A tryptophan on a helix is the most distinctive residue of this site on a DUF3303 domain-containing protein, where it shares the surface with acidic, polar and small nonpolar side chains. The binder is an antibody Fv.

Target sequence: MKFMINWTVHEDKRHEVLQTFGSMTPEDDAAQRGPSMTQIGRWHEPVSGTGVAIVEADSMDTVTAFLLNWNHVCDIEVTPVLDDAETRAVVQSLS

Starting design: VH: EVQLVESGGGLVQPGGSLRLSCAASGFNLRKHKMNWVRQAPGKGLEWVSYISDDGDTIYYADSVKGRFTISRDNAKNSLYLQMNSLRAEDTAVYYCAREATFISRRGLISILLYWGQGTLVTVSS VL: DIVMTQSPLSLPVTPGEPASISCRSSQSLLDSNGNILLDWYLQKPGQSPQLLIYLVSNRASGVPDRFSGSGSGTDFTLKISRVEAEDVGVYYCMQNLELLTFGQGTRLEIK

A model of the two together, with the target as the first chain:
Amino acid sequence: MKFMINWTVHEDKRHEVLQTFGSMTPEDDAAQRGPSMTQIGRWHEPVSGTGVAIVEADSMDTVTAFLLNWNHVCDIEVTPVLDDAETRAVVQSLS
Amino acid sequence: EVQLVESGGGLVQPGGSLRLSCAASGFNLRKHKMNWVRQAPGKGLEWVSYISDDGDTIYYADSVKGRFTISRDNAKNSLYLQMNSLRAEDTAVYYCAREATFISRRGLISILLYWGQGTLVTVSS
Amino acid sequence: DIVMTQSPLSLPVTPGEPASISCRSSQSLLDSNGNILLDWYLQKPGQSPQLLIYLVSNRASGVPDRFSGSGSGTDFTLKISRVEAEDVGVYYCMQNLELLTFGQGTRLEIK
């Protein structure tokens, strides 16, 4: 399943979170994300401390377990999503 | 890619000296905790030395205190281990290893995640 | 000084059977935040050590789900539910509470 993650870093934590992220390598980031979740893409707006990611995992349990490491410094919204091909397949199946 | 490449190993007589180098690529060495770990032939892993990300905190295993010195050169993105007064029991493959910092609900966690290929030091008459 | 003691030191296993490796610390590995600082490494023949499990039970990236870690206090266990030929190597537990210390290693072999 694909999930859209929208976050806003808490105002009082913005500088700390940016400094921590800036020191991480892509390999560090992947290692913390673990083998059960794949990042399709991630985009940052670092001035306001907001961003969006698209991830893939077998269940919401996996996504939740990861995000509970972050929700003390961010407000986070998670939405199940489909890509173009998946959406087309669903619509076509209704015919 | 995070890569660590050790060099400077070789054959040396007891009482001699060697300097090991670890060239880092894919990350800025200055921002990470670094370790040396060694493995005598046919033996287990033994931690040797640690240097903190800011360089202010340095630790050594008791077996090497006073003989070995860890340092780094941020301009060359390289870690070093100066080994003096070498003994036969210092014969080992020496690994350079980098920690990674994970964020968790229980604070920041350091994990020894990346290892180089190792360089062999042989101390023999 | 925290001493890490592994058992067994040699572990011959028939392919497809389970394996279990014990690690005992000389003192608690609990930090002030409640983390238990116990990690497991695998060194395959001719290779550098690789992280297998961190913080007792978390699998590192790329580690199959047949590997699991557990433990509390001073007693920790690594289990392989079904051993495969690629699992051959030396397994080390490591504490990261006070400096770093490794167990003696457990050599897993296919018999």

Every structure and binding outcome described here is computed, and none has been measured. Binder residues are marked HC for the heavy chain or LC for the light chain, and unmarked residues belong to the target. Numbering is sequential along each chain.

At the start, CDR-H3 reaches the tryptophan, Trp70, through HC Ile103 and forms a salt bridge to Asp28 through HC Arg98. CDR-H1 meets Ser23, and framework residue HC Val2 rests against Thr25 and Glu27.

## Variant 1

The mutations are HC Tyr114 to Asn in CDR-H3 and LC Ser61 to Ile in CDR-L2. The tyrosine lies against Glu27 and Asp28 and hydrogen-bonds to both, while the serine grazes Ala31 and Pro35. Predicted binding is reduced, and the starting sequence remains the working design. The variant cannot be placed reliably on the target. Losing the ring may matter, but neither mutation is tested alone.

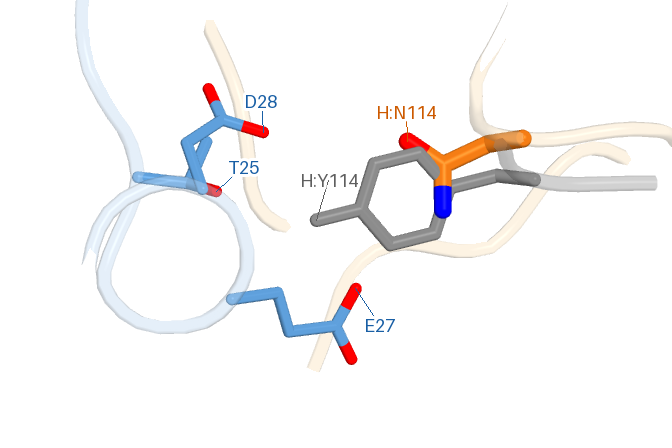
HC Tyr114 to Asn near Thr25, Glu27 and Asp28, with the old side chain gray, the new one orange and target residues blue. Only one of the repeated predictions is pictured each time, with dashes for its possible hydrogen bonds; a bond that most other predictions lack is treated as absent in the text.

## Variant 2

HC Lys31 to Arg changes a CDR-H1 residue that rests on Ser23. Predicted binding is essentially unchanged, so the lysine stays. Arginine makes the same contact, suggesting that either long, positively charged side chain serves here.

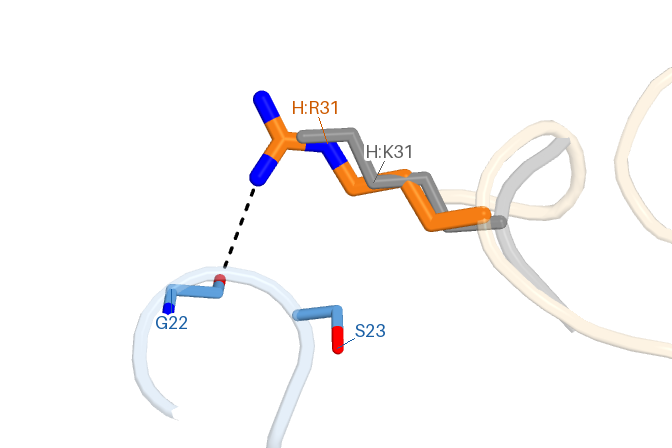
HC Lys31 to Arg beside target Gly22 and Ser23.

## Variant 3

HC Ile103 to Glu is paired with HC Tyr114 to Phe. The isoleucine contacts Thr20 and Trp70, with a backbone hydrogen bond to Gln32, and the tyrosine engages Glu27 and Asp28. The modelled interface improves, and both mutations enter the working design.

Glutamate keeps the Gln32 and Trp70 contacts and hydrogen-bonds to His72, although it sits near the like charge of Glu16. Phenylalanine stays against Glu27 without the tyrosine's hydrogen bonds. Nearby, HC Ala100 meets Asp28, HC Leu113 meets Ala31, and HC Phe102 trades Ala31 for Met24. The gain may come from the His72 bond or from this repacking, and cannot be assigned to one mutation.

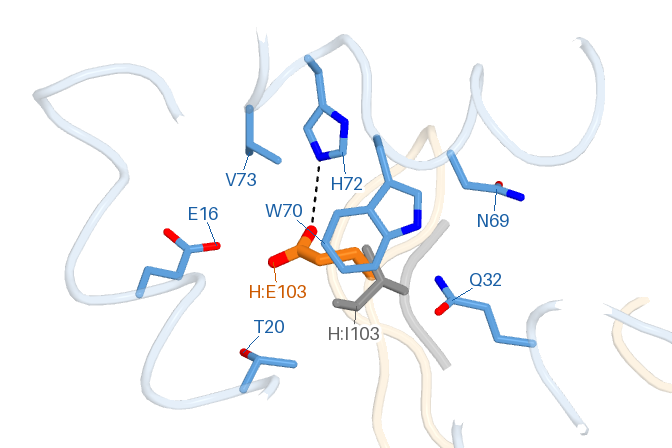
HC Ile103 to Glu among target Glu16, Thr20, Gln32, Trp70 and His72.

## Variant 4

This variant combines HC Ile111 to Tyr with HC Phe114 to Tyr, both in CDR-H3. The isoleucine only brushes Ala31, and the phenylalanine lies on Glu27. Predicted binding is much weaker, and neither mutation is kept. No dependable binding geometry emerges. The starting design accommodates HC Tyr114, so added bulk at HC position 111 is a plausible cause, though an unproven one.

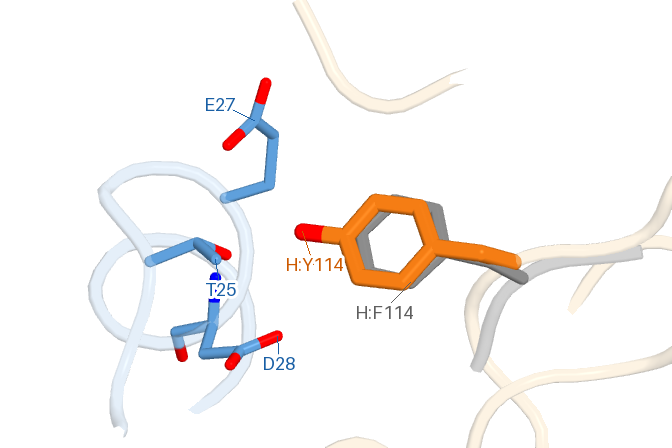
HC Phe114 to Tyr near target Thr25, Glu27 and Asp28, with the variant laid onto the earlier design's pose.

## Variant 5

HC Glu103 to Asn comes with LC Arg59 to Ile in CDR-L2. The glutamate engages Gln32, Trp70 and His72, while the arginine lies against Pro35 and hydrogen-bonds to Ser36. The modelled interface deteriorates, leaving the working design as it is.

Asparagine retains Gln32 and Trp70 but bonds to the Asn69 backbone in place of His72. Isoleucine still touches Pro35, yet its side chain cannot hydrogen-bond to Ser36. LC Tyr54 also loses its bond to the Ala31 backbone. These losses may outweigh any relief from removing a negative charge near Glu16.

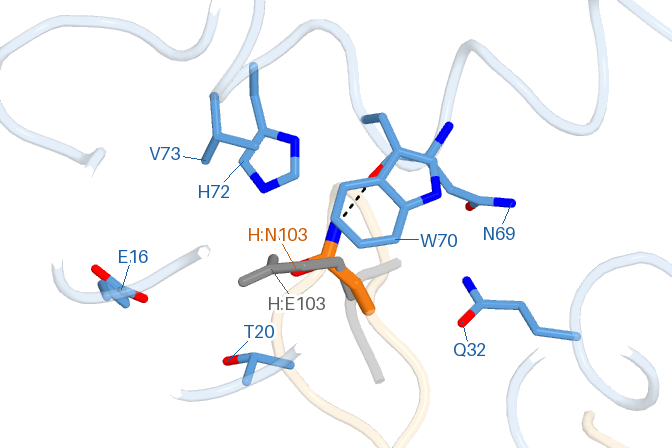
HC Glu103 to Asn among target Glu16, Gln32, Asn69, Trp70 and His72.

## Variant 6

HC Ala100 to Arg replaces a small CDR-H3 residue against Asp28, and LC Arg59 to Thr replaces the partner of Pro35 and Ser36. The variant is expected to be a far weaker binder and is set aside. Its placement is too uncertain to read contacts from. Although arginine could complement Asp28 in charge, it may not fit where alanine does, and threonine may be too short to reach Ser36.

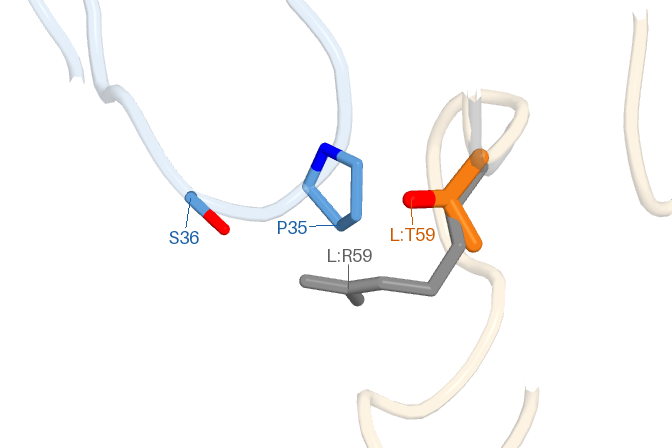
LC Arg59 to Thr beside target Pro35 and Ser36, with the variant laid onto the earlier design's pose.

## Variant 7

The mutations are HC Phe102 to Tyr and HC Ile111 to Leu. The phenylalanine sits against Met24 and Gln32, and the isoleucine skims Ala31. Predicted binding is sharply reduced, so the working design stands. There is no trustworthy model of this complex to explain why. Burying a new hydroxyl could be costly, or the altered branching could disturb CDR-H3.

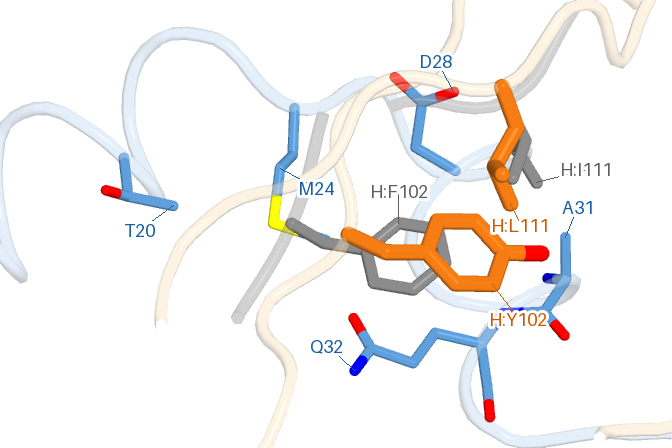
HC Phe102 to Tyr and HC Ile111 to Leu near target Met24, Asp28, Ala31 and Gln32.

## Variant 8

HC Gly107 to Tyr accompanies HC Phe114 to Tyr. The glycine, in CDR-H3, makes glancing contact with His72, and the phenylalanine rests on Glu27. Predicted binding is far weaker, and both mutations are dropped. The complex has no well-defined arrangement. Glycine permits backbone shapes that tyrosine disfavors, which may matter here. However, this variant shares HC Tyr114 with variant 4, so the restored hydroxyl could contribute to both results.

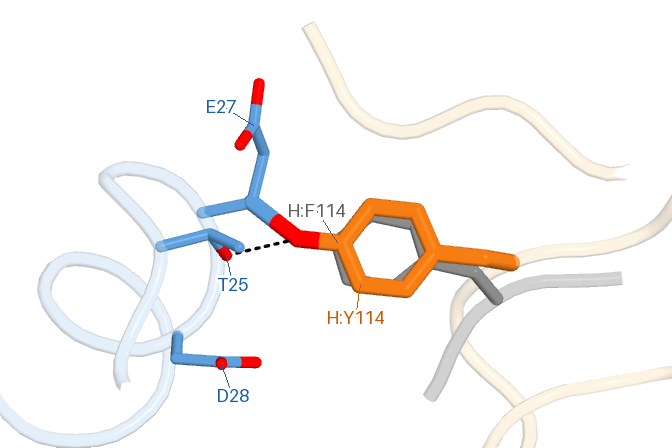
HC Phe114 to Tyr beside target Thr25, Glu27 and Asp28.

## Variant 9

HC Ser104 to Thr is combined with LC Ser61 to Phe. The heavy-chain serine lightly touches Asn69 and His72, and the light-chain serine now sits against Ala30. Predicted binding is reduced, and both serines stay. The new residues keep the same partners, while HC Ala100 leaves Asp28 and HC Phe102 shifts from Met24 to Ala31. The extra bulk seems to disturb packing elsewhere without finding new partners of its own.

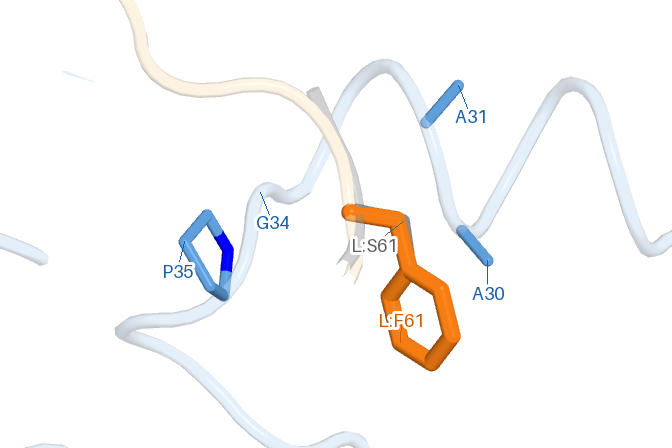
LC Ser61 to Phe near target Ala30, Ala31, Gly34 and Pro35.

## Variant 10

HC Glu103 to Met is the only mutation. The glutamate touches Trp70, bonds to His72 and Gln32, and lies close to Glu16. Predicted binding is stronger, and methionine joins the working design.

Methionine lies against Thr20, Trp70 and His72 and preserves the backbone bond to Gln32. Its flexible, uncharged side chain probably suits the tryptophan surface while avoiding repulsion from Glu16. Neutrality may not be enough on its own, given the asparagine result, although that variant carries a second mutation. The gain comes despite some lost contacts, including the backbone bond from HC Arg105 to Asn69.

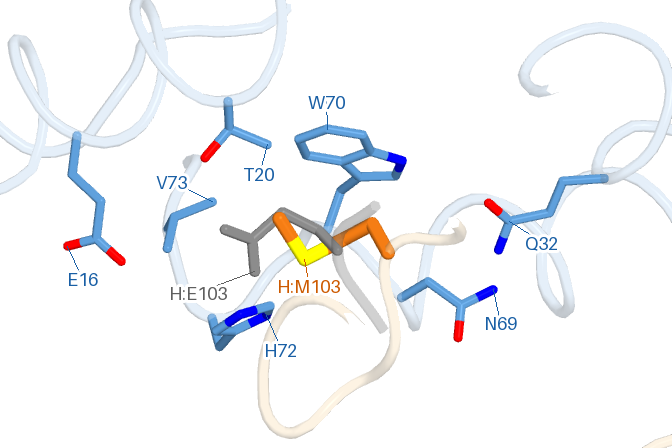
HC Glu103 to Met among target Glu16, Thr20, Gln32, Trp70 and His72.

## Variant 11

HC Gly26 to Phe in CDR-H1 is paired with HC Arg105 to Lys in CDR-H3. The glycine grazes Glu27, and the arginine is in marginal contact with Leu68, Asn69 and His72. The modelled interface deteriorates, and neither mutation is carried forward. Phenylalanine finds no stable partner on the target, while lysine makes a backbone bond to Asn69. An unused hydrophobic ring or the loss of glycine's flexibility could be the cost, as could replacing the arginine.

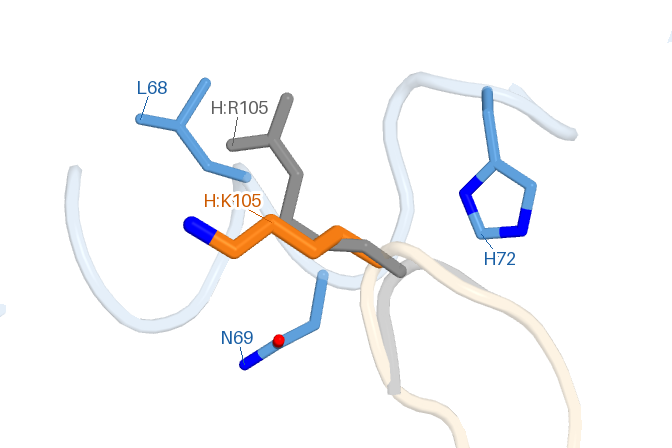
HC Arg105 to Lys beside target Leu68, Asn69 and His72.

## Variant 12

HC Arg105 to Leu changes only that arginine at the fringe of Leu68, Asn69 and His72. This variant is expected to be a weaker binder, so arginine remains. Leucine also forms the backbone bond to Asn69, which evidently needs no particular side chain. The contacts do not explain the decline.

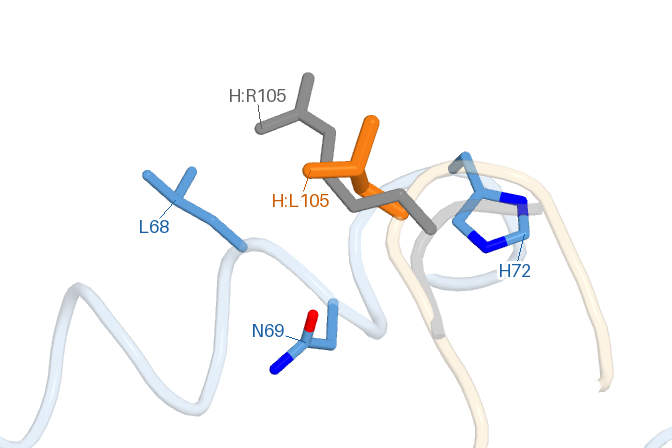
HC Arg105 to Leu beside target Leu68, Asn69 and His72.

## Variant 13

HC Phe102 to Leu comes with LC Ala60 to Ser in CDR-L2. The phenylalanine now contacts Ala31 and Gln32, and the alanine has no consistent target contact. Predicted binding is improved, and the working design takes both mutations.

Leucine fits against Asp28 and Gln32, while serine just reaches Ala31 and Pro35. HC Arg105 regains its backbone bond to Asn69, HC Leu113 meets Ala31, and LC Tyr54 bonds to the Ala31 backbone. The smaller leucine may let both chains settle more closely, though the serine could also contribute.

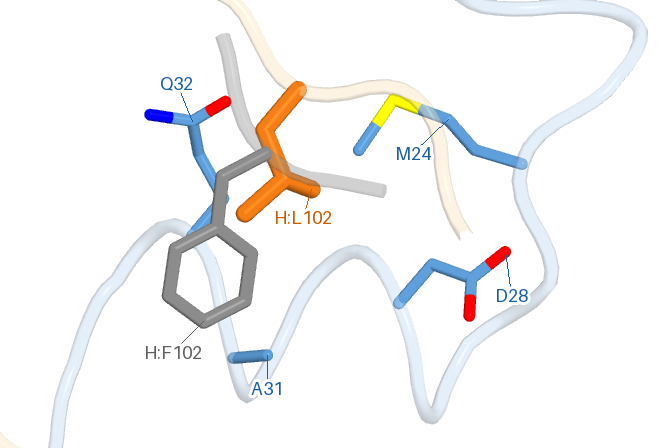
HC Phe102 to Leu among target Met24, Asp28, Ala31 and Gln32.

## Variant 14

The mutations are HC Phe27 to Tyr in CDR-H1 and HC Leu102 to Ile. The phenylalanine brushes Thr25, and the leucine sits against Asp28 and Gln32. Predicted binding is greatly reduced, and the working design is retained. Tyrosine rests more fully on Thr25, and isoleucine exchanges Asp28 for Ala31. HC Val2 loses its backbone bond to Glu27, and HC Leu108 leaves Thr20. Isoleucine's branch near the backbone may reshape CDR-H3, or the tyrosine may displace the start of the heavy chain.

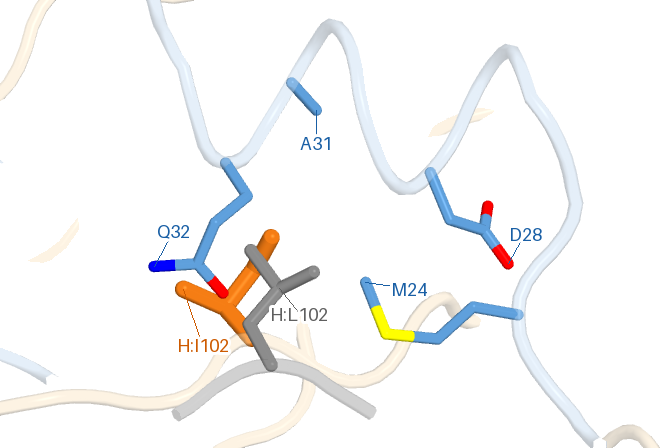
HC Leu102 to Ile among target Met24, Asp28, Ala31 and Gln32.

## Variant 15

HC His32 to Ser changes a CDR-H1 residue bonded to the Ser23 backbone, and HC Arg98 to His changes the salt-bridge partner of Asp28. The modelled interface deteriorates severely, and neither mutation is kept. Serine only grazes Thr25, and the new histidine offers Asp28 a hydrogen bond in place of the salt bridge. LC Tyr54 loses its bond to Ala31, and LC Arg59 loses Pro35 and Ser36. Shortening these two side chains appears to shift the whole Fv, though their separate effects are unknown.

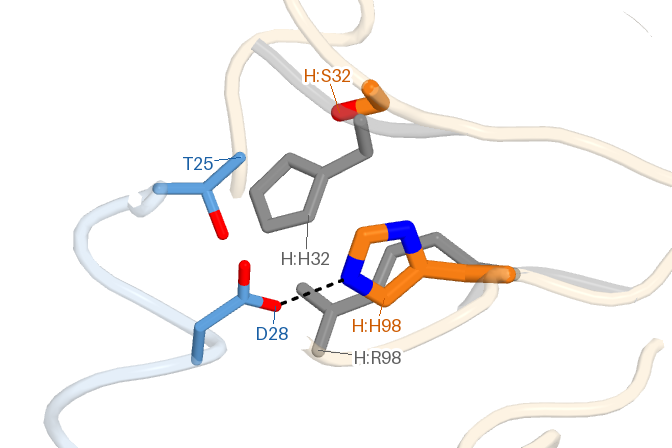
HC Arg98 to His and HC His32 to Ser near target Thr25 and Asp28, with the old binder laid onto the new pose.

## The resulting design

Variant 13 is the best design overall. Relative to the start, it carries HC Phe102 to Leu, HC Ile103 to Met, HC Tyr114 to Phe and LC Ala60 to Ser. Its predicted binding is far stronger, and its interface is modelled with confidence.

Final sequence: VH: EVQLVESGGGLVQPGGSLRLSCAASGFNLRKHKMNWVRQAPGKGLEWVSYISDDGDTIYYADSVKGRFTISRDNAKNSLYLQMNSLRAEDTAVYYCAREATLMSRRGLISILLFWGQGTLVTVSS VL: DIVMTQSPLSLPVTPGEPASISCRSSQSLLDSNGNILLDWYLQKPGQSPQLLIYLVSNRSSGVPDRFSGSGSGTDFTLKISRVEAEDVGVYYCMQNLELLTFGQGTRLEIK

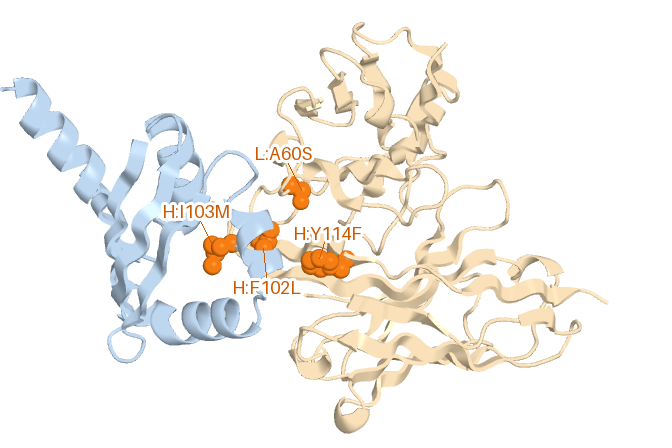
The whole final complex, with the target pale blue, the binder pale orange and side chains that differ from the start as orange spheres.

## What the predictions favor

The predictions favor a CDR-H3 with nonpolar side chains fitted to the target's helices. The clearest evidence is for HC Met103, flexible and uncharged against Trp70, which improves on glutamate as a single mutation. HC Leu102 against Asp28 and Gln32, and HC Phe114 against Glu27, are also favored, though each arrives with another mutation.

Around this packing, the preferred models keep their polar anchors: positively charged HC Arg98 at Asp28, HC His32 at the Ser23 backbone, LC Tyr54 at the Ala31 backbone, and long LC Arg59 across Pro35 and Ser36. Arginine is also preferred to leucine at HC position 105, for reasons the contacts leave open.

The predictions argue against a negative charge near Glu16 and against shortening the anchors. More tentatively, since the evidence comes from paired mutations, they disfavor tyrosine or isoleucine at HC position 102 and bulky replacements for HC Gly26, HC Ala100, HC Gly107 and LC Ser61.